A minibinder against an RNA-binding protein from a Cryomorphaceae bacterium

The starting design was an 89-residue minibinder that laid two strands against a helix and neighboring loops of its target, an RNA-binding protein from a Cryomorphaceae bacterium. Every structure and binding effect described here was computed, not measured.

Target sequence: MRIDKFLWCVRLFKTRTLSGEQVRLNRVFIEELPVKPSREVKPGDVVRIKRHGFDQEFEILALPKSRIGAKFVQKYLKNITPQAEIDKEAFLKIARKMTRQKGFGRPTKKDRRDMDQYLD

Starting design: MSVKEIMRRLRRIVEERLKQKYPEFTLTGIRAFAMKLPDGSLFFAFFAKLESPDGTKVLEVYTTPQDEDLEELQDPNAPLEIYKLDDDQ

Here is the predicted structure of the unmutated complex.
Amino acid sequence: MRIDKFLWCVRLFKTRTLSGEQVRLNRVFIEELPVKPSREVKPGDVVRIKRHGFDQEFEILALPKSRIGAKFVQKYLKNITPQAEIDKEAFLKIARKMTRQKGFGRPTKKDRRDMDQYLD
Amino acid sequence: MSVKEIMRRLRRIVEERLKQKYPEFTLTGIRAFAMKLPDGSLFFAFFAKLESPDGTKVLEVYTTPQDEDLEELQDPNAPLEIYKLDDDQ
Repeated sequence: MRIDKFLWCVRLFKTRTLSGEQVRLNRVFIEELPVKPSREVKPGDVVRIKRHGFDQEFEILALPKSRIGAKFVQKYLKNITPQAEIDKEAFLKIARKMTRQKGFGRPTKKDRRDMDQYLD
Repeated sequence: MSVKEIMRRLRRIVEERLKQKYPEFTLTGIRAFAMKLPDGSLFFAFFAKLESPDGTKVLEVYTTPQDEDLEELQDPNAPLEIYKLDDDQ
């Protein structure tokens, strides 16, 4: 099964076109090497996906025949993302919330405490 | 070097890249965030708002870990998030 189809089937990308595009942009890795969209995958393969500012990592448990429902994904995919990458994702979600699109300005007092960071 | 000094230097690099990438846009705001990772290193994120003369708005995001060299921000394969204000976020 091609990796671009697999990633779409297990709902890691919303569309098959997007899956193929992200793989072609060298954002999908097996054994620390970027893969081609046609790369065949098998159970036991470890896939790393570069997201926006953090990585995700998964072990393939089984190959689906078609796109699966969200509640069945854990039968095919085990999330093995390191805690540091999980923490980056959570941090970026908070930072984006604090950086409101229409009201971009100073952070609130609560926002600063939640981030435990330095600001300019 | 302190976190504050590192952040100030990274901010200047980000501002210079934005000027080169968006020469006709005005930087209307920039915000920097830092967190400590489990290994004790620092992770930085910069959120920059830009506006063109015709009113087009862009939100550009840069991220770096503490242990990345400043030159790695110029790597075309480096992790870089780019968001526009019109994206569903």

Binder residues Phe33, Met35, Leu37, Phe43 and Phe47 covered the target helix from Asp87 to Thr99. Binder Arg31 and Lys49 reached the target loop around Phe104, while binder Tyr83 rested against target His52. Each trial mutated the current lead, the best binder up to that point.

Trial 1 changed Ala34 to Leu and Phe47 to Tyr. The alanine had grazed target Phe91, and the phenylalanine had lain against target Leu92, Ala95, Arg96 and Thr99. In silico, the pair lowered affinity sharply and left no reliable binding pose. A buried hydroxyl or a crowded leucine could have been responsible, and the starting design was retained.

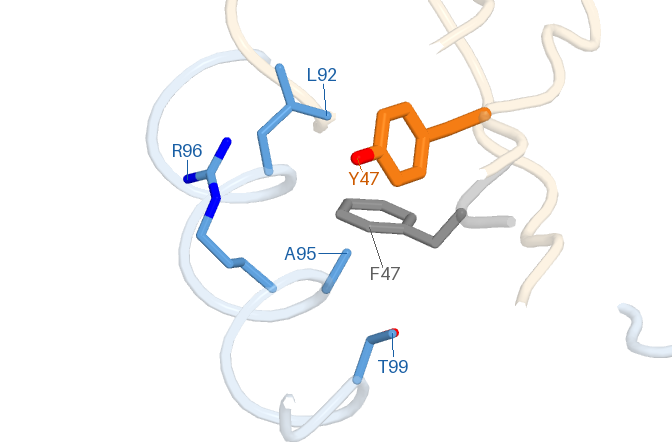
Phe47 to Tyr, overlaid on the earlier pose, with the old side chain gray, the new one orange and target Leu92, Ala95, Arg96 and Thr99 blue. Only one of the repeated predictions is pictured each time, with dashes for its possible hydrogen bonds; the text follows the consensus of the predictions, so the two can differ.

Trial 2 changed Phe43 to Tyr and Tyr62 to Glu. Phe43 had touched target Lys88, Phe91 and Leu92, whereas Tyr62 had no lasting partner. When these mutations were introduced, predicted binding improved greatly, and the variant became the current lead. In a shifted pose, Tyr43 kept the ring contacts and hydrogen-bonded to the backbone of target Gly53, while Glu62 formed a salt bridge with target Arg96. Either addition might have outweighed the lost hydrogen bond between binder Arg31 and target Met98.

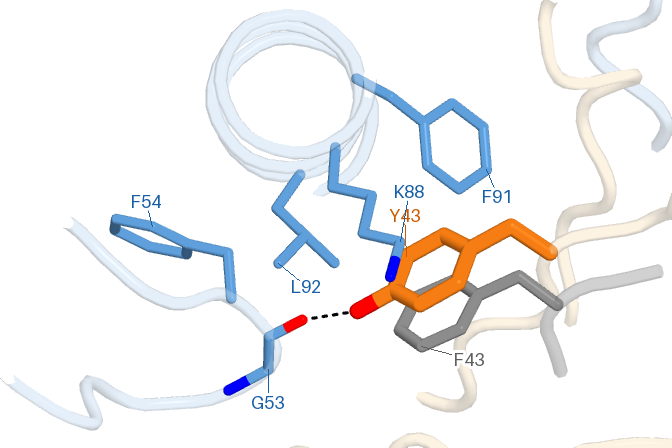
Phe43 to Tyr, with target Gly53, Phe54, Lys88, Phe91 and Leu92.

Trial 3 changed Arg31 to Ile, Tyr43 to Pro and Asp87 to Leu. Arg31 had leaned on target Phe104, Tyr43 had spanned the target helix and Gly53, and binder Asp87 had been free. The modelling flagged a large possible loss of affinity. The pose moved, and although Ile31 touched target Phe104 and Met115, Pro43 retained only Phe91. Proline, which lacks a backbone NH, probably also disturbed the strand.

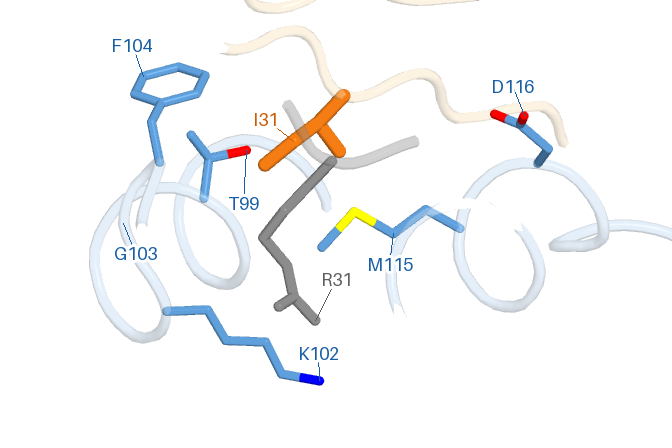
Arg31 to Ile, with target Thr99, Lys102, Phe104 and Met115.

Trial 4 changed Arg11 to Lys, Tyr43 to Phe and Phe47 to Met. Arg11 had no stable contact, Tyr43 had bonded to target Gly53, and Phe47 had touched target Ala95, Arg96, Thr99 and Phe104. For predicted binding, the set was neutral, and it was not adopted. Phe43 kept its helix contacts without the hydrogen bond, and Met47 lost only Phe104. Nonpolar coverage of the helix apparently mattered more than the hydroxyl.

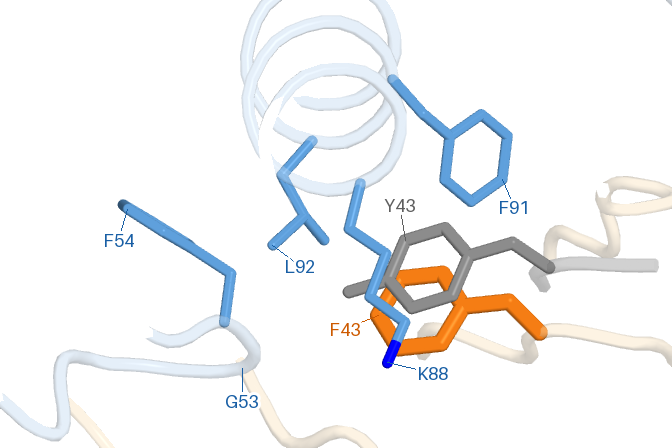
Tyr43 to Phe, with target Gly53, Lys88, Phe91 and Leu92.

Trial 5 changed Tyr43 to Asp and Ala48 to Pro. The tyrosine had covered target Lys88, Phe91 and Leu92, and the alanine had brushed target Phe104. The modelled variant seemed to bind far less strongly than the current lead and could not be placed with confidence. A charge on a nonpolar surface and a proline within a strand were both plausible causes.

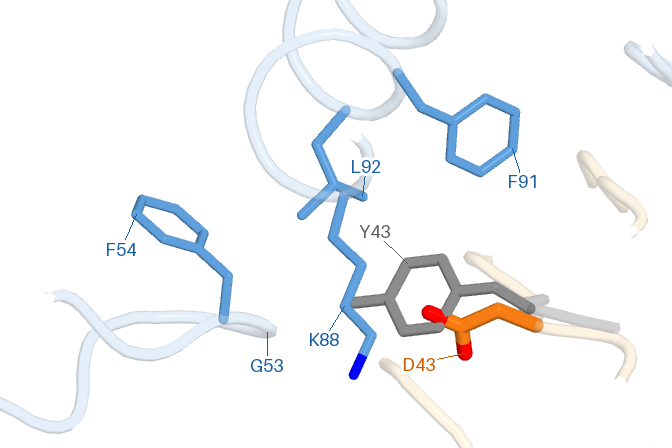
Tyr43 to Asp, overlaid on the earlier pose, with target Gly53, Lys88, Phe91 and Leu92.

Trial 6 changed Glu15 to Phe and Ile30 to Asp. Glu15 had no regular partner, and Ile30 had skimmed target Phe104 and Gly105. By computation, the pair lowered affinity. Asp30 gained a backbone hydrogen bond with Gly105, but binder Arg31 left Phe104 and binder Ala34 lost its backbone bond to target Leu119. Aspartate's poor fit in strands may have contributed.

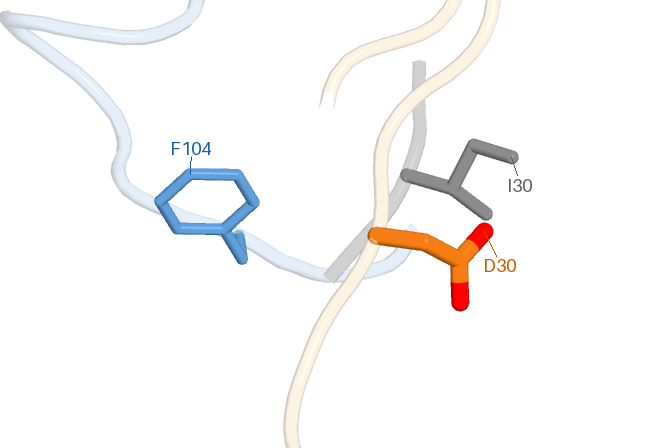
Ile30 to Asp, with target Phe104.

Trial 7 changed Arg11 to Glu, Tyr43 to Phe and Lys49 to Arg. Arg11 had been unengaged, Tyr43 had bonded to target Gly53, and Lys49 had lain against target Phe104. With these in place, predicted binding was essentially unchanged, and the current lead stood. Glu11 found no partner, Arg49 kept Phe104, and Phe43 still covered the helix. The hydroxyl again looked dispensable, which pointed to Glu62 as the likelier source of the gain in trial 2.

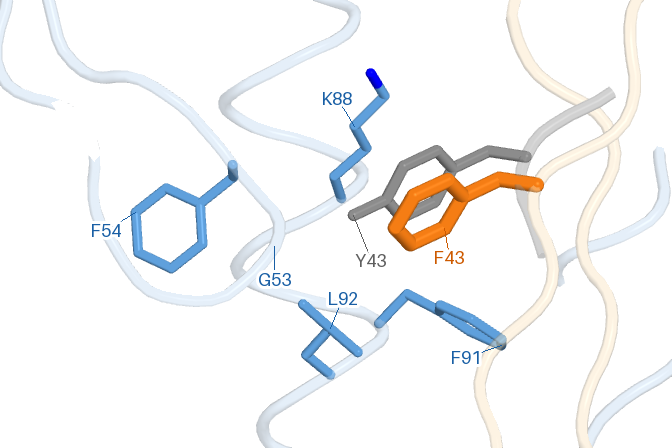
Tyr43 to Phe, beside target Gly53, Phe54, Lys88, Phe91 and Leu92.

Trial 8 changed Lys4 to Glu, Glu81 to Asp and Leu85 to Tyr. Lys4 had been free, Glu81 had formed salt bridges with target Arg27 and Lys50, and Leu85 had rested on target Arg96. The prediction signalled a possible loss of affinity. Asp81 made neither bridge, perhaps because it was a methylene too short, and Tyr85 only grazed target Arg96 and Arg100.

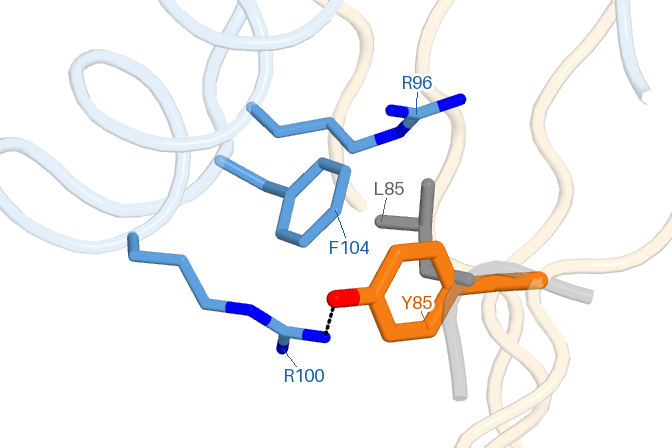
Leu85 to Tyr, with target Arg96, Arg100 and Phe104.

Trial 9 changed Met7 to Ile, Glu62 to Phe and Asp86 to Tyr. Met7 had no persistent contact, while the two acids had paired with target Arg96 and Arg100, respectively. For computed binding, the combination was strongly detrimental. The pose shifted, and neither aromatic ring engaged the target, suggesting that these arginines were better served by carboxylates.

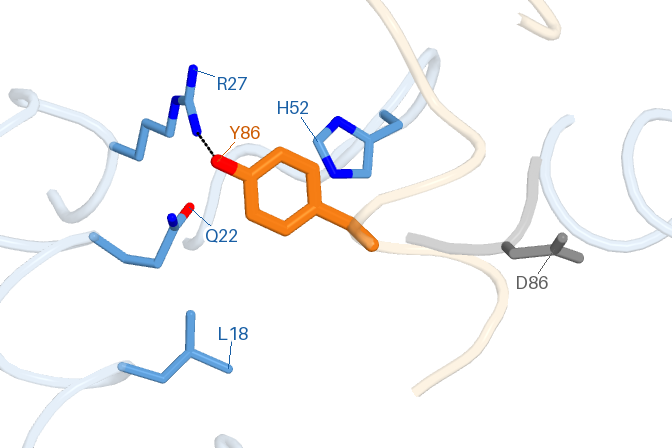
Asp86 to Tyr, with the old binder overlaid on the new pose, and target Leu18, Gln22, Arg27 and His52.

Trial 10 changed Arg11 to Glu, Ile30 to Met and Asp88 to Pro. Arg11 had no partner, Ile30 had lightly touched target Phe104 and Gly105, and Asp88 had brushed target Lys14. In the model, this variant appeared to bind more strongly than the current lead, and replaced it. Glu11 formed a salt bridge with target Arg112, Met30 made a backbone hydrogen bond with Gly105, and binder Leu27 met target Pro107, while Pro88 stayed free. A firmer hold on this loop was a plausible cause, but no single mutation could be credited: Glu11 had made no contact in trial 7, and the same backbone bond had accompanied a loss in trial 6.

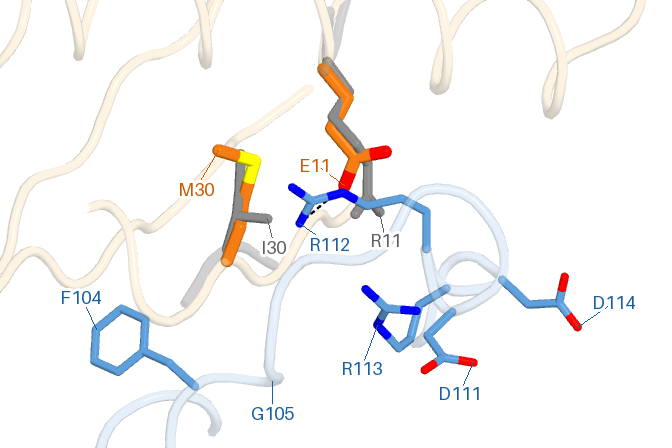
Arg11 to Glu and Ile30 to Met, with target Phe104, Gly105, Arg112 and Arg113.

Trial 11 changed Leu37 to Asp, Pro38 to Tyr and Tyr43 to Pro. Leu37 had touched target Lys88, Pro38 had skimmed target Asp87, and Tyr43 had covered the adjoining helix surface. Once these were introduced, predicted binding weakened greatly, and no dependable pose emerged. Stripping two packing side chains from this end of the helix was a likely reason.

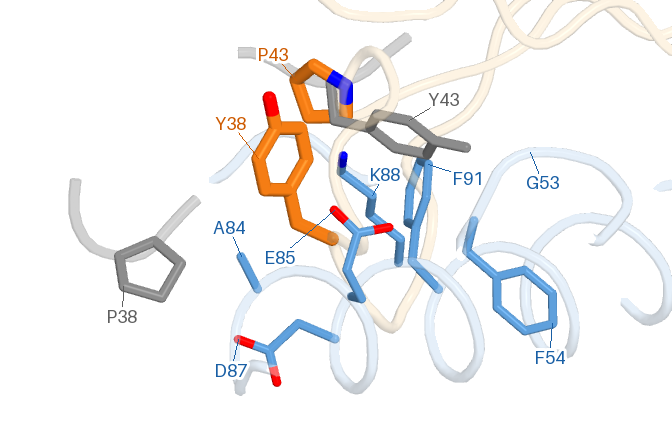
Pro38 to Tyr and Tyr43 to Pro, overlaid on the earlier pose, with target Ala84, Asp87, Lys88 and Phe91.

Trial 12 changed Arg31 to Phe, Phe33 to Leu and Gln89 to Lys. On the target, Arg31 had touched Thr99 and Lys102 and bonded to the Gly103 backbone, Phe33 had covered Phe91, Ala95, Met98 and Gln117, and Gln89 had met His52. The calculation indicated a possible steep drop in affinity. Phe31 touched Thr99 and Phe104 but made no hydrogen bond, Leu33 reached only Phe91 and Ala95, and Lys89 left His52. Contacts with target Gly105 and Pro107 also went, so the hold on both helix and loop had probably loosened.

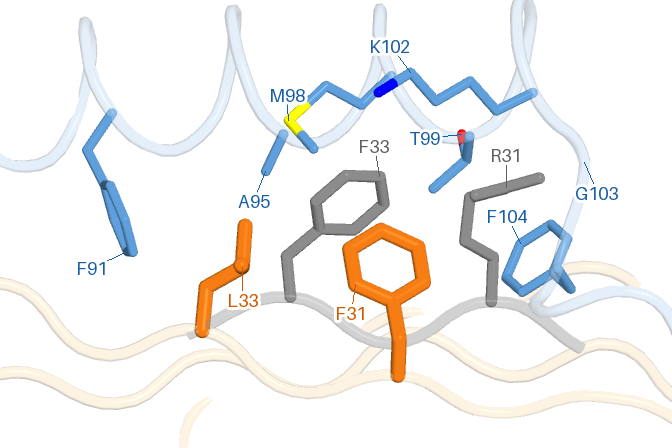
Phe33 to Leu and Arg31 to Phe, with target Phe91, Ala95, Met98, Thr99, Gly103 and Phe104.

Trial 13 changed Glu11 to Tyr, Ala32 to Asn and Ala48 to Arg. Glu11 had paired with target Arg112, and the alanines had grazed target Met115 and Phe104, respectively. For modelled binding, these mutations were highly detrimental. None of the new residues held the target, and the binder shifted, gaining target His52 and Gly53 contacts while losing Gly105 and Pro107. The missing salt bridge or crowding at the alanine sites could have explained this.

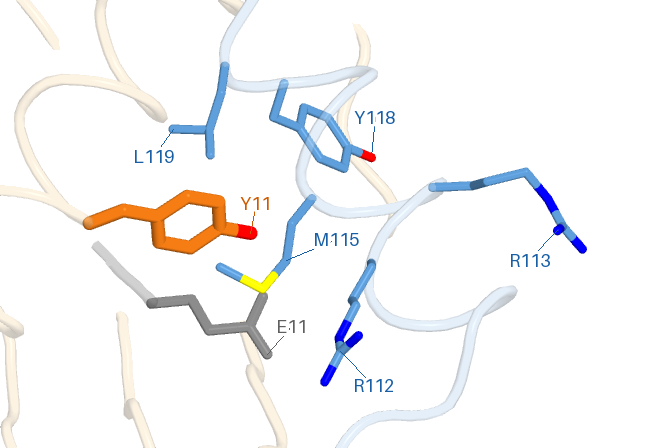
Glu11 to Tyr, with target Arg112, Arg113 and Met115.

Trial 14 changed Leu42 to Ala and Glu81 to Arg. Leu42 had no lasting target contact, and Glu81 had bridged target Arg27 and Lys50. The variant seemed, by prediction, to bind less strongly than the current lead. Arg81 found no partner, and binder Met30 lost its bond to target Gly105. As in trial 8, the missing salt bridges offered an explanation, though Ala42 might also have loosened the binder's fold.

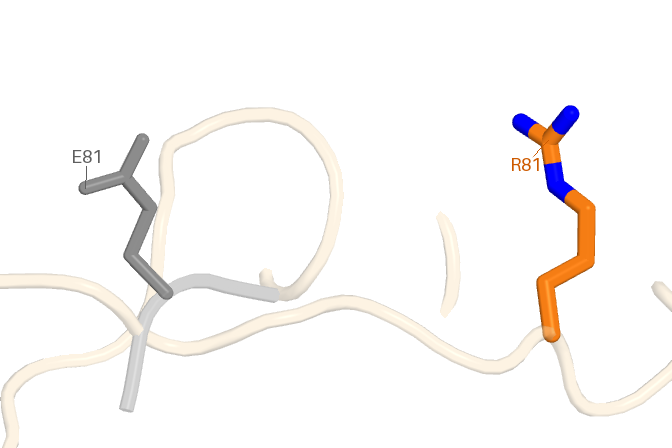
Glu81 to Arg, with the old binder overlaid on the new pose and no target residue near enough to draw.

Trial 15 changed Met35 to Arg, Tyr43 to Asp and Gln89 to Asn. Met35 had covered target Asp87, Lys88 and Phe91 alongside Tyr43, and Gln89 had touched target His52. In silico, the mutations reduced affinity greatly. In an altered pose, Arg35 kept Lys88 and Phe91, but Asp43 scarcely reached Lys88. Asn89 hydrogen-bonded to target Gln22, Arg51 and the Lys50 backbone, apparently without making up for the lost helix packing.

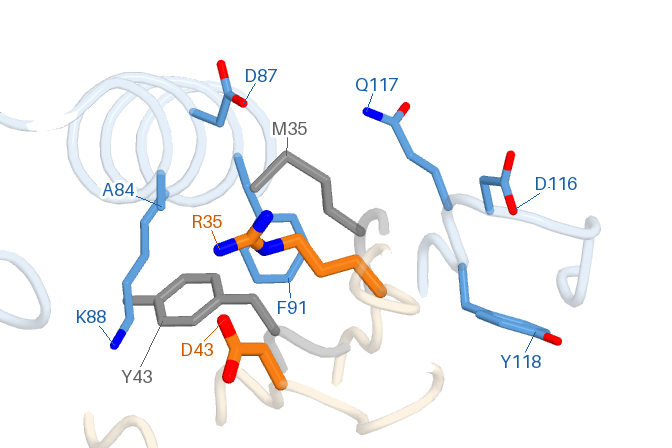
Met35 to Arg and Tyr43 to Asp, with target Asp87, Lys88 and Phe91.

Trial 16 changed Val3 to Pro and Asp86 to His. Val3 had brushed target Met115, and Asp86 no longer had a regular partner. When the pair entered the current lead, predicted binding fell sharply. Pro3 and binder Ala34 touched target Leu119, His86 stayed free, and binder Leu27 left target Pro107. These contacts did not explain so large a loss.

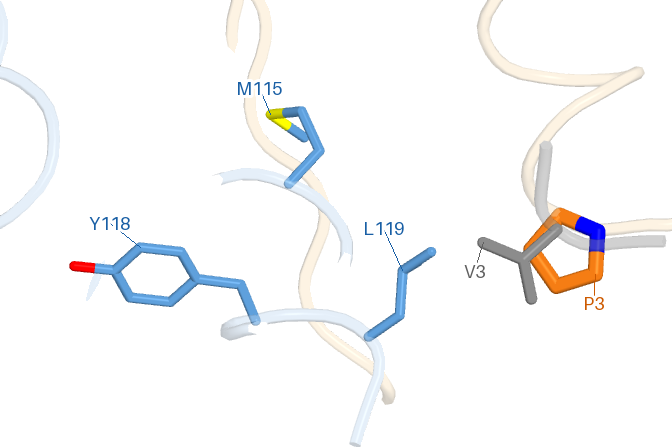
Val3 to Pro, with target Met115, Tyr118 and Leu119.

The best design overall came from trial 10 and was predicted to bind far better than the start. It carried Arg11 to Glu, Ile30 to Met, Phe43 to Tyr, Tyr62 to Glu and Asp88 to Pro.

Final design: MSVKEIMRRLERIVEERLKQKYPEFTLTGMRAFAMKLPDGSLYFAFFAKLESPDGTKVLEVETTPQDEDLEELQDPNAPLEIYKLDDPQ

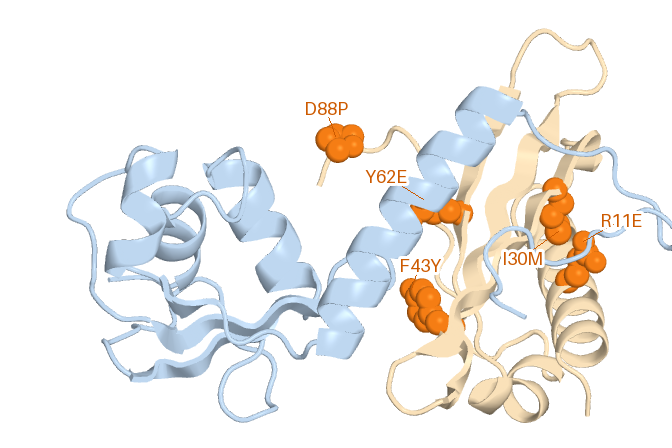
The final complex, with the target pale blue, the binder pale orange and side chains that differ from the start as orange spheres.

The predictions favored a binder that covered the target helix from Asp87 to Thr99 with large, mostly nonpolar side chains: Phe33, Met35, Leu37, Tyr or Phe at 43, and Phe or Met at 47. Around this patch they favored glutamates facing basic target residues, with Glu62 at Arg96, Glu81 at Arg27 and Lys50, and Glu11 at Arg112. They also favored hydrogen bonds from binder Met30 and Arg31 to the backbone of the target's Gly103 to Gly105 loop. Although mutations always came in groups, the predictions argued against proline or aspartate at binder position 43, replacing the strand alanines at 32, 34 and 48 with larger residues or proline, and shortening, reversing or removing the paired acids.